# Reshaping a nanobody against coatomer subunit zeta

The target, coatomer subunit zeta from Saponaria officinalis: MAYRDLTPLVKNILLLDSEGKRVAVKYYSDDWGTHAAKLAYEKSVFTKTQKTNARTEAEITMFDNHIVIYKFVQDLHVFVTGGDDENELILDAVLQGFFDAVTLLLRNKVDKSEAL

The starting binder, a 125-residue nanobody: QVQLVETGGGLVQAGGSLRLSCAASGRTSSIYYMAWFRQAPGTEREFVALINKGGRTIYADSVKGRFVISRDNDKNMAYLQMNSLKSEDTAIYYCGASDDPTFIIVRHLDFYDYWGQGTQVTVSS

Predicted complex (target, then binder):
């Protein structure tokens, strides 16, 4: 549904490794219309954030008109890009839920070794 | 080549309201992000609110629902409407601005290219 008045709450969720490569990604909006546009966005968010210390608290960023909240979990970089008109409280709740899910998957990764 | 001047600070009772203004002059067409920070004695400068050129905003948790940032691109002004003021809002408030339209980390001072001299806000109990 690409209805403008029903813009998704979240435009994308990215899970990148410490080299910036995809571990898991999901795009909910048409803002990145090609595979190349998605990869360019992922490279940009990784490159601009990789040297920050976002392990204790999530960092809030803006890329042009997109609000992006991110946090590092072990060797994984987790990003949530907000929808139009979203406030940070809703994005923080989404990031926390996704962070909890990633934490659970990392426990299963230890049991299942490289199952990602 | 951008100068920022804050006005509107003063003394106000707890529960009161105050509106801060930040006037930008010089090569203002390059300004994409405008933000307010504050610094209480003995603390580091902390993020309050940010607005981009298109009007999209971000607020610190401590001020959400009480403060409203706005801007007038034609007048090169940013504003901070502060409501329901508390004693912990007492600080020098600084206006910051950034030229980079592509990226900013809102709490990191290094991402702001220009700063004003600050305006004092004092909230009495």
């Amino acid at each position: 549904m690409a209805y403008r008045d029903l813009t998704p709450l979240v435009k994308n969720i990215l899970l990148l490794d410490s080299e910036g490569k995809r571990v898991a990604v999901k795009y909910y909006s048409d803002d990145w219309g090609t595979h190349a546009a998605k990869l360019a966005y992922e490279k940009s968010v990784f490159t601009k954030t990789q040297k920050t210390n976002a392990r204790t608290e999530a960092e809030i960023t803006m890329f042009d008109n997109h609000i992006v909240i991110y946090k590092f979990v072990q060797d994984l970089h987790v990003f949530v890009t907000g929808g139009d008109d979203e406030n940070e409280l809703i994005l923080d709740a989404v990031l926390q839920g996704f962070f909890d899910a990633v934490t659970l998957l990392l426990r299963n990764k230890v049991d299942k070794s490289e199952a990602l | 080549q951008v100068q920022l001047v804050e006005t509107g600070g003063g003394l106000v009772q707890a529960g009161g309201s105050l509106r801060l203004s930040c006037a930008a002059s010089g090569r203002t067409s390059s300004i994409y992000y405008m933000a307010w920070f504050r610094q209480a004695p003995g603390t580091e400068r902390e993020f309050v609110a940010l607005i981009n050129k298109g009007g999209r905003t971000i607020y610190a948790d401590s001020v959400k629902g009480r403060f409203v940032i706005s801007r007038d691109n034609d007048k090169n002004m940013a504003y901070l409407q502060m409501n329901s003021l508390k004693s912990e809002d007492t600080a020098i408030y600084y206006c910051g601005a950034s030229d980079d339209p592509t990226f900013i980390i809102v709490r990191h001072l290094d991402f702001y290219d220009y700063w004003g001299q600050g305006t004092q806000v004092t909230v009495s109990s």

The site centred on a target strand running from Glu59 to Phe63, with Lys48 and Thr52 to one side and an acidic stretch, Asp84 to Glu88, to the other. The nanobody's CDR3 loop paired with the strand through backbone hydrogen bonds, while CDR1 and CDR2 gathered around the target's Met62.

Every structure and outcome here was computed, not measured. Residues are numbered sequentially along each chain, without an antibody numbering scheme. Each candidate was made from, and compared with, the best design so far, called the parent.

## 1. Asparagine 52 to arginine

In the binder's CDR2, Asn52 rested on the target's Met62 and hydrogen-bonded to Asn65. With arginine there, the candidate ranked far worse. No reliable pose emerged, leaving no contacts to explain why.

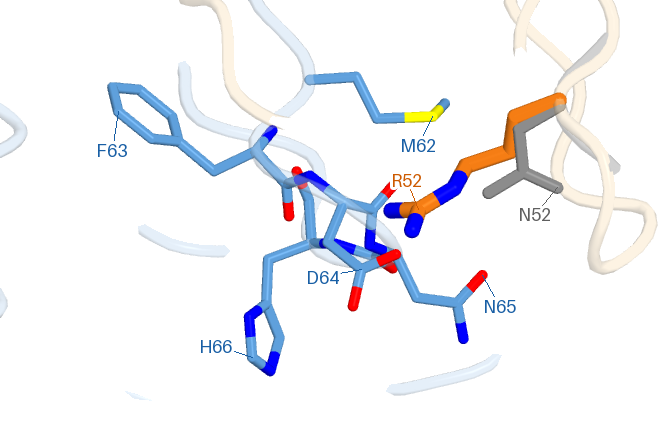
Asparagine 52 (gray) to arginine (orange), laid onto the parent's pose, with target residues Met62 to His66 in blue. Each close-up shows one of several predicted models, with close polar atoms joined by dashes; the text goes by what most predictions agree on, which may be fewer bonds.

## 2. Tyrosine 59 to glycine

The binder's Tyr59, also in CDR2, hydrogen-bonded through its backbone to the target's Glu88. Predicted binding improved with glycine, and this candidate became the parent. The bond survived, as it needed no side chain, but that does not explain the gain.

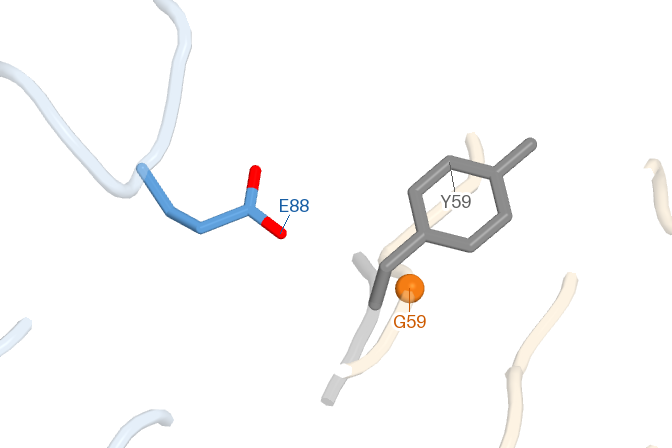
Tyrosine 59 to glycine, with the target's Glu88.

## 3. Asparagine 52 to arginine, alongside Gly59

The binder's Asn52 still touched the target's Met62 and Asn65. This time arginine was predicted to be neutral, and the parent stayed.

Arg52 lay against Met62 and formed a salt bridge with the target's Asp84. The binder's Arg56 traded its bond to Asn65 for bonds to Glu86 and Glu88, while Leu50 lost Met62. Gains and losses may have cancelled.

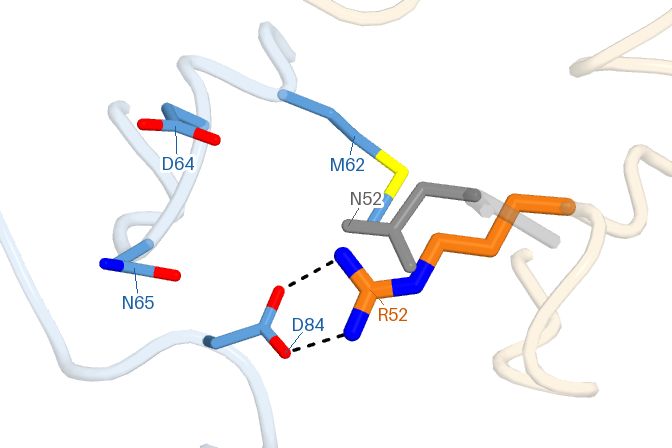
Asparagine 52 to arginine, with the target's Met62, Asp64, Asn65 and Asp84.

## 4. Histidine 108 to arginine

In CDR3, His108 leaned on the target's Glu59 and hydrogen-bonded to it. Arginine left predicted binding essentially unchanged and was not kept. It made a salt bridge with Glu59 and reached the target's Thr52, but the binder's Leu50 and Asn52 lost their target contacts, possibly offsetting the charge pairing.

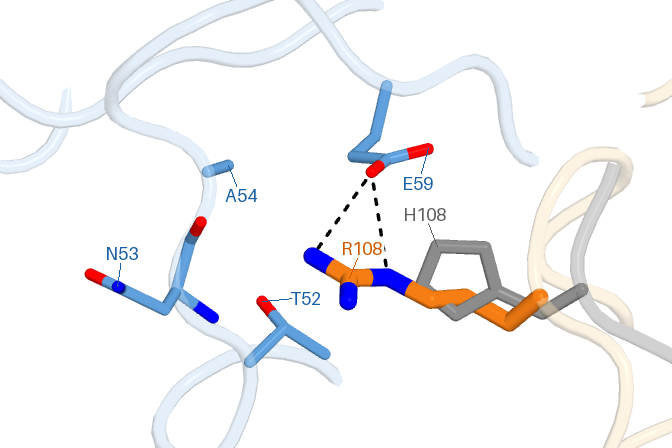
Histidine 108 to arginine, with the target's Thr52, Asn53, Ala54 and Glu59.

## 5. Changes at 52, 99, 108 and 111

This candidate combined asparagine 52 to arginine, aspartate 99 to threonine, histidine 108 to arginine and phenylalanine 111 to serine. Asn52 had touched the target's Met62 and Asn65, and His108 its Glu59. The other two, both in CDR3, had no stable target contact.

The calculation favored the combination, and all four changes were carried forward. Arg52 engaged the target's Asp84 through both side chain and backbone, Arg108 rested on Thr52, and Thr99 and Ser111 made no lasting contact. Each arginine had been neutral alone and the other changes were never isolated, so none can take the credit.

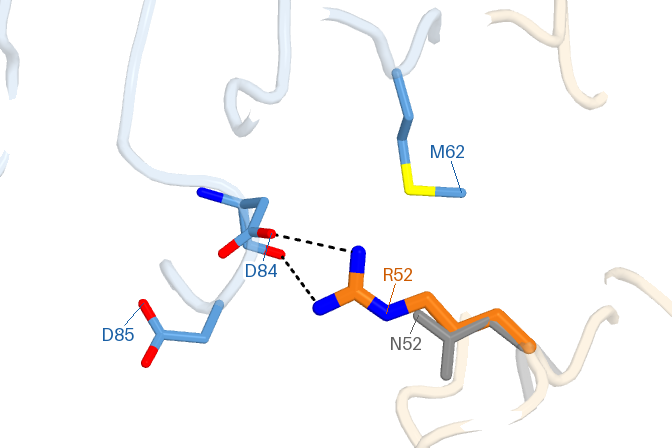
Asparagine 52 to arginine, with the old binder laid onto the new pose beside the target's Met62, Asp84 and Asp85.

## 6. Arginine 56 to asparagine

Arg56 in CDR2 hydrogen-bonded to the target backbone at Asp84 and Glu86 and formed a salt bridge with Glu88. The asparagine candidate ranked worse and was dropped. Asn56 only grazed Met62, Asp84 and Asp85, probably lacking the reach and charge for this acidic patch.

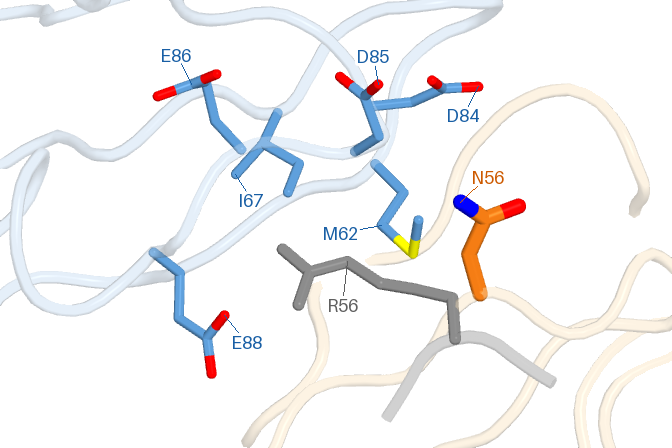
Arginine 56 to asparagine, with the target's Met62, Ile67, Asp84 to Glu86, and Glu88.

## 7. Valine 106 to glutamate

Val106 in CDR3 paired backbone to backbone with the target's Ile60 and packed against it. Glutamate was predicted to be strongly deleterious, and no dependable pose was found. A negative charge probably suited neither the hydrophobic Ile60 nor the acidic surface nearby.

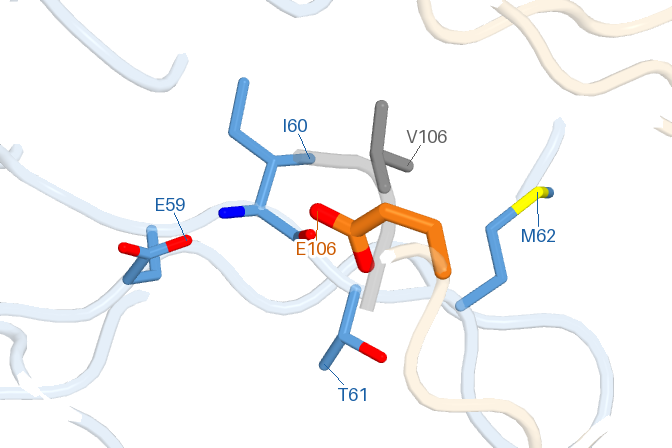
Valine 106 to glutamate, with the target's Glu59 to Met62.

## 8. Tyrosine 33 to arginine

Tyr33 in CDR1 lay against the target's Met62. Arginine sharply reduced predicted binding, so tyrosine stayed. Arg33 still touched Met62, and the binder's Thr102 even gained a backbone bond to the target's Asp64, so the contacts do not account for the drop. An aromatic ring may simply cover methionine better.

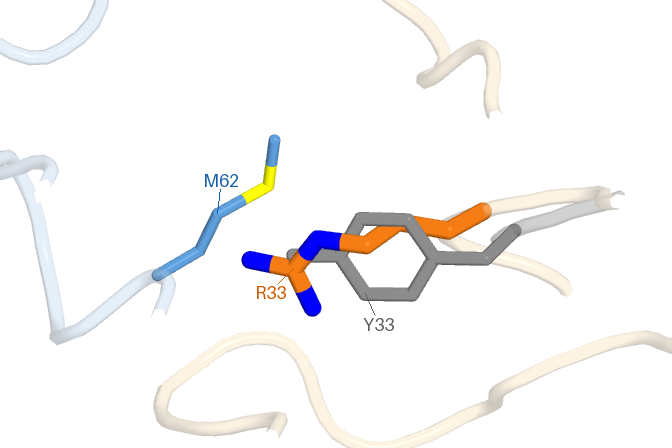
Tyrosine 33 to arginine, with the target's Met62.

## 9. Changes at 33, 56, 58 and 104

Here the changes were tyrosine 33 to leucine, arginine 56 to proline, isoleucine 58 to threonine and isoleucine 104 to arginine. Tyr33, Ile58 and Ile104 all touched the target's Met62. Ile58 also met Ile60 and Glu88, Ile104 bonded to the strand through its backbone, and Arg56 held the acidic patch.

The candidate was far inferior by the score and had no credible pose. Disturbing the Met62 packing and the acidic contacts together may have been too much, though no single change can be blamed.

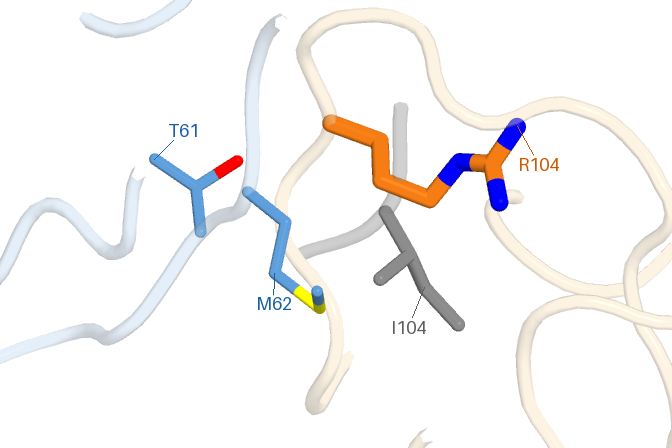
Isoleucine 104 to arginine, with the target's Thr61 and Met62.

## 10. Phenylalanine 103 to leucine

Phe103 in CDR3 packed against the target's Lys48 and Phe63. Leucine was strongly disfavored by the calculation. It touched the same residues, which suggests that contact alone was not enough: a broad, flat ring probably fitted better between the lysine's carbon chain and the target's own ring.

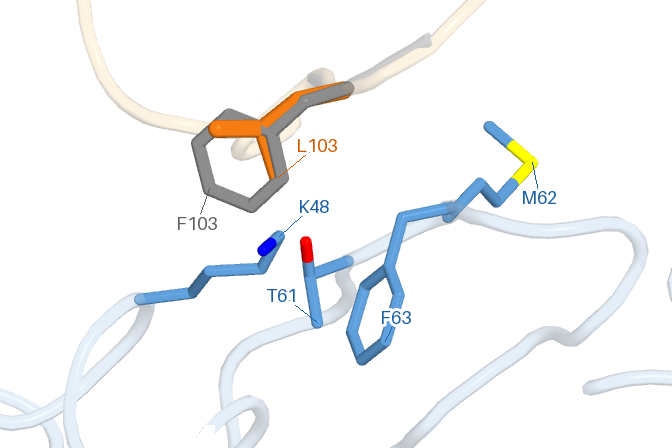
Phenylalanine 103 to leucine, with the target's Lys48 and Thr61 to Phe63.

## 11. Isoleucine 105 to leucine

The next CDR3 position tested, Ile105, rested on the target's Thr52. Leucine ranked worse, although it kept that contact and added Tyr70. One possible reason is that isoleucine, which branches close to the backbone, better supports an extended strand.

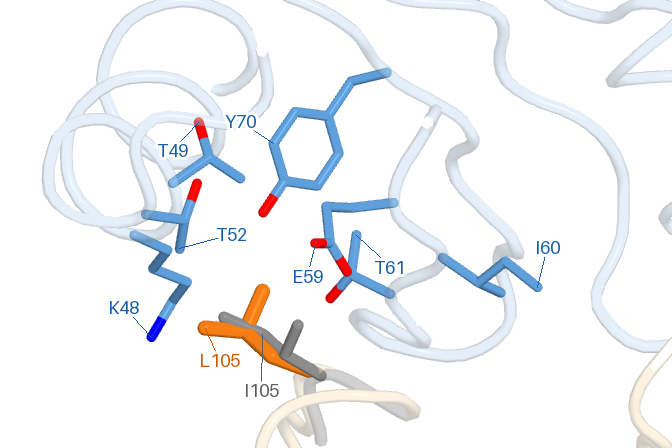
Isoleucine 105 to leucine, with target residues including Thr52, Glu59, Thr61 and Tyr70.

## 12. Isoleucine 104 to threonine

The binder's Ile104 packed on the target's Met62 and used its backbone to bond to Thr61 and Met62. Threonine was predicted to be neutral, and the parent was retained. Thr104 lost the Thr61 bond but kept both the pairing and the packing with Met62. Its similar branching may have been sufficient here.

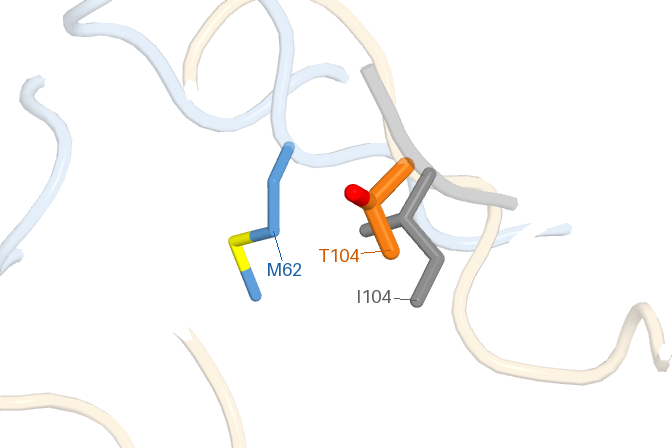
Isoleucine 104 to threonine, with the target's Met62.

## 13. Arginine 56 to serine

The parent's Arg56 linked the target's Asp84, Glu86 and Glu88. Predicted binding was reduced with serine. Ser56 merely brushed Met62 and Asp84, and a small hydroxyl presumably could not span the patch.

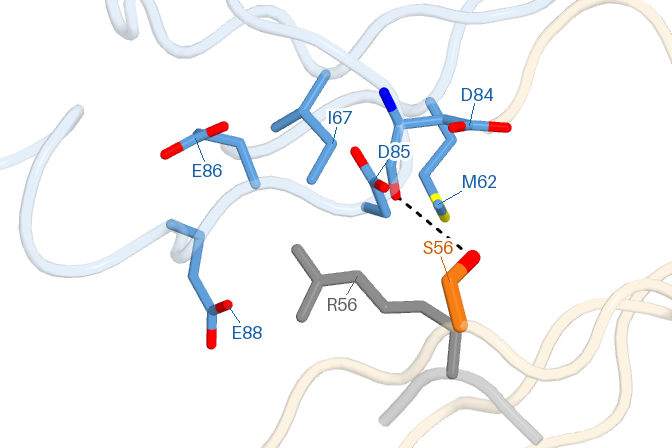
Arginine 56 to serine, with the target's Met62, Ile67, Asp84 to Glu86, and Glu88.

## 14. Arginine 56 to isoleucine

Isoleucine next took the place of the same arginine at the acidic patch. This candidate was inferior by the score. Ile56 packed on the target's Asp85 but offered no charge or side-chain hydrogen bonds. With polar and hydrophobic replacements both falling short, the long, positive side chain appeared to be what mattered.

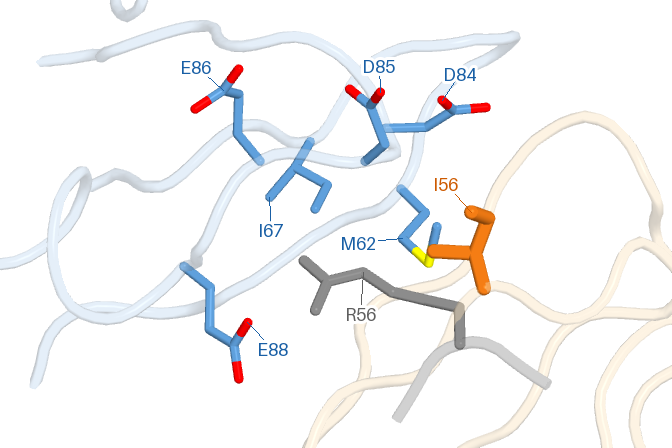
Arginine 56 to isoleucine, with the target's Met62, Ile67, Asp84 to Glu86, and Glu88.

## 15. Phenylalanine 103 to lysine

This change returned to the binder's ring against the target's Lys48 and Phe63. Lysine ranked far worse and gave no trustworthy pose. Like leucine, it lacked an aromatic face, and its charge may also have repelled Lys48.

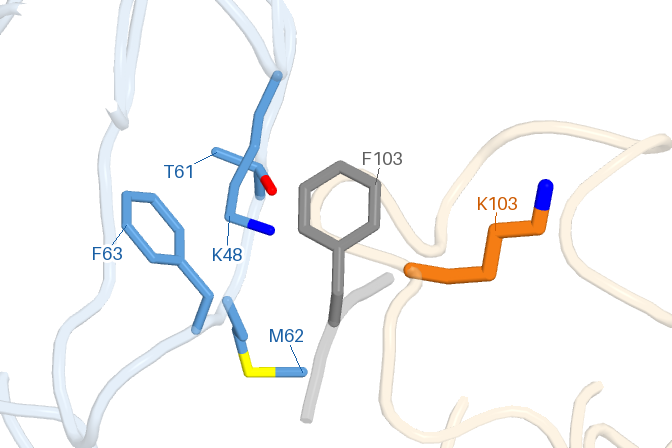
Phenylalanine 103 to lysine, laid onto the parent's pose, with the target's Lys48 and Thr61 to Phe63.

## 16. Glycine 59 to tyrosine

By now the binder's Gly59 only skimmed the target's Glu88. Restoring tyrosine was predicted to be beneficial, and this candidate became the parent. Tyr59 hardly touched Glu88 either, so contacts offer no explanation. The opposite change had helped in candidate 2, suggesting that the preference depended on the rest of the binder.

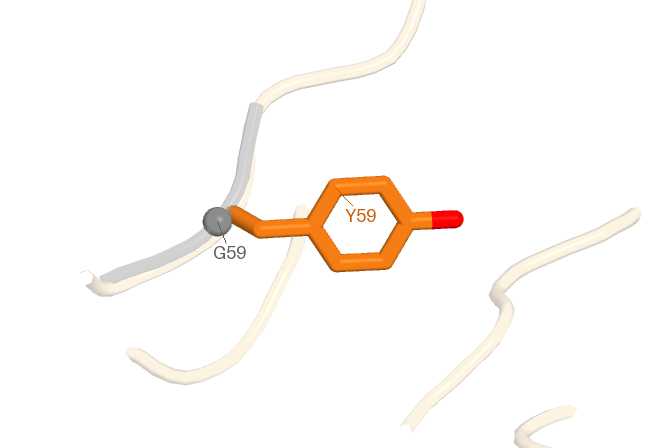
Glycine 59 to tyrosine, with no target residue close enough to be drawn.

## 17. Changes at 33, 52, 59 and 102

This candidate carried tyrosine 33 to threonine, arginine 52 to histidine, tyrosine 59 to threonine and threonine 102 to aspartate. Tyr33 had packed on the target's Met62, and Arg52 had paired with Asp84. Tyr59 had lightly touched Glu88, and Thr102, in CDR3, Met62 to Asp64.

The calculation disfavored the set. Thr33 lost Met62, His52 settled on Met62 without the salt bridge, and Thr59 stayed marginal. Asp102 bonded to the backbone of the target's Asp64 but brought like charges together. Any of these may have contributed.

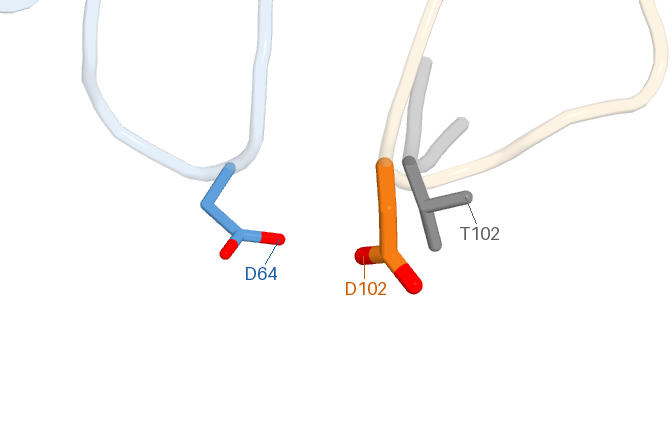
Threonine 102 to aspartate, with the target's Asp64.

## What this target wants from a binder

Candidate 16 was the best overall. It ranked far better than the start, with a moderately confident predicted interface, and differed from it by Arg52, Thr99, Arg108 and Ser111.

Its sequence: QVQLVETGGGLVQAGGSLRLSCAASGRTSSIYYMAWFRQAPGTEREFVALIRKGGRTIYADSVKGRFVISRDNDKNMAYLQMNSLKSEDTAIYYCGASTDPTFIIVRRLDSYDYWGQGTQVTVSS

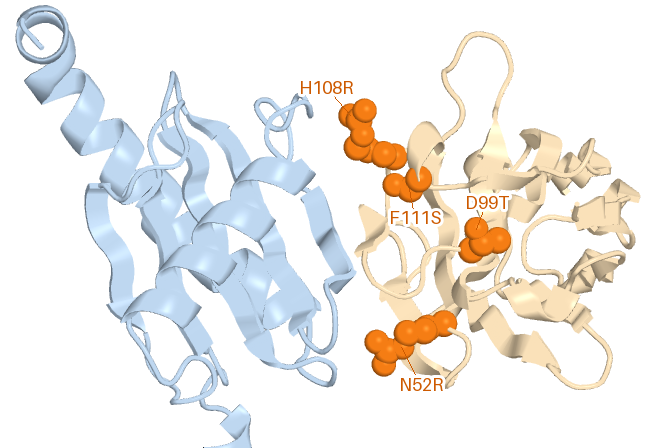
The whole final complex, with the target in pale blue, the binder in pale orange and side chains that differ from the start as orange spheres.

The predictions favor a CDR3 that pairs with the target's strand, binder positions 104 and 106 meeting Met62 and Ile60. They favor phenylalanine at 103 against Lys48 and Phe63, isoleucine over leucine at 105, and valine over glutamate at 106. Position 104 accepted isoleucine or threonine. Tyr33 and Ile58 completed the cover over Met62.

Around that core, the predictions favor positive side chains facing the target's acids. The evidence was clearest for Arg56, at Asp84, Glu86 and Glu88. In the final model, the binder's Arg52 also paired with Asp84, Arg107 with Glu57 and framework Lys64 with Glu88, although Arg52 was never beneficial alone and the other two were not varied.

The calculations argue against giving up the rings at 33 and 103, replacing Arg56 with a shorter, neutral residue, or putting charge into the hydrophobic contacts. Preferences at binder positions 52 and 59 shifted with context and are best rechecked in each new parent.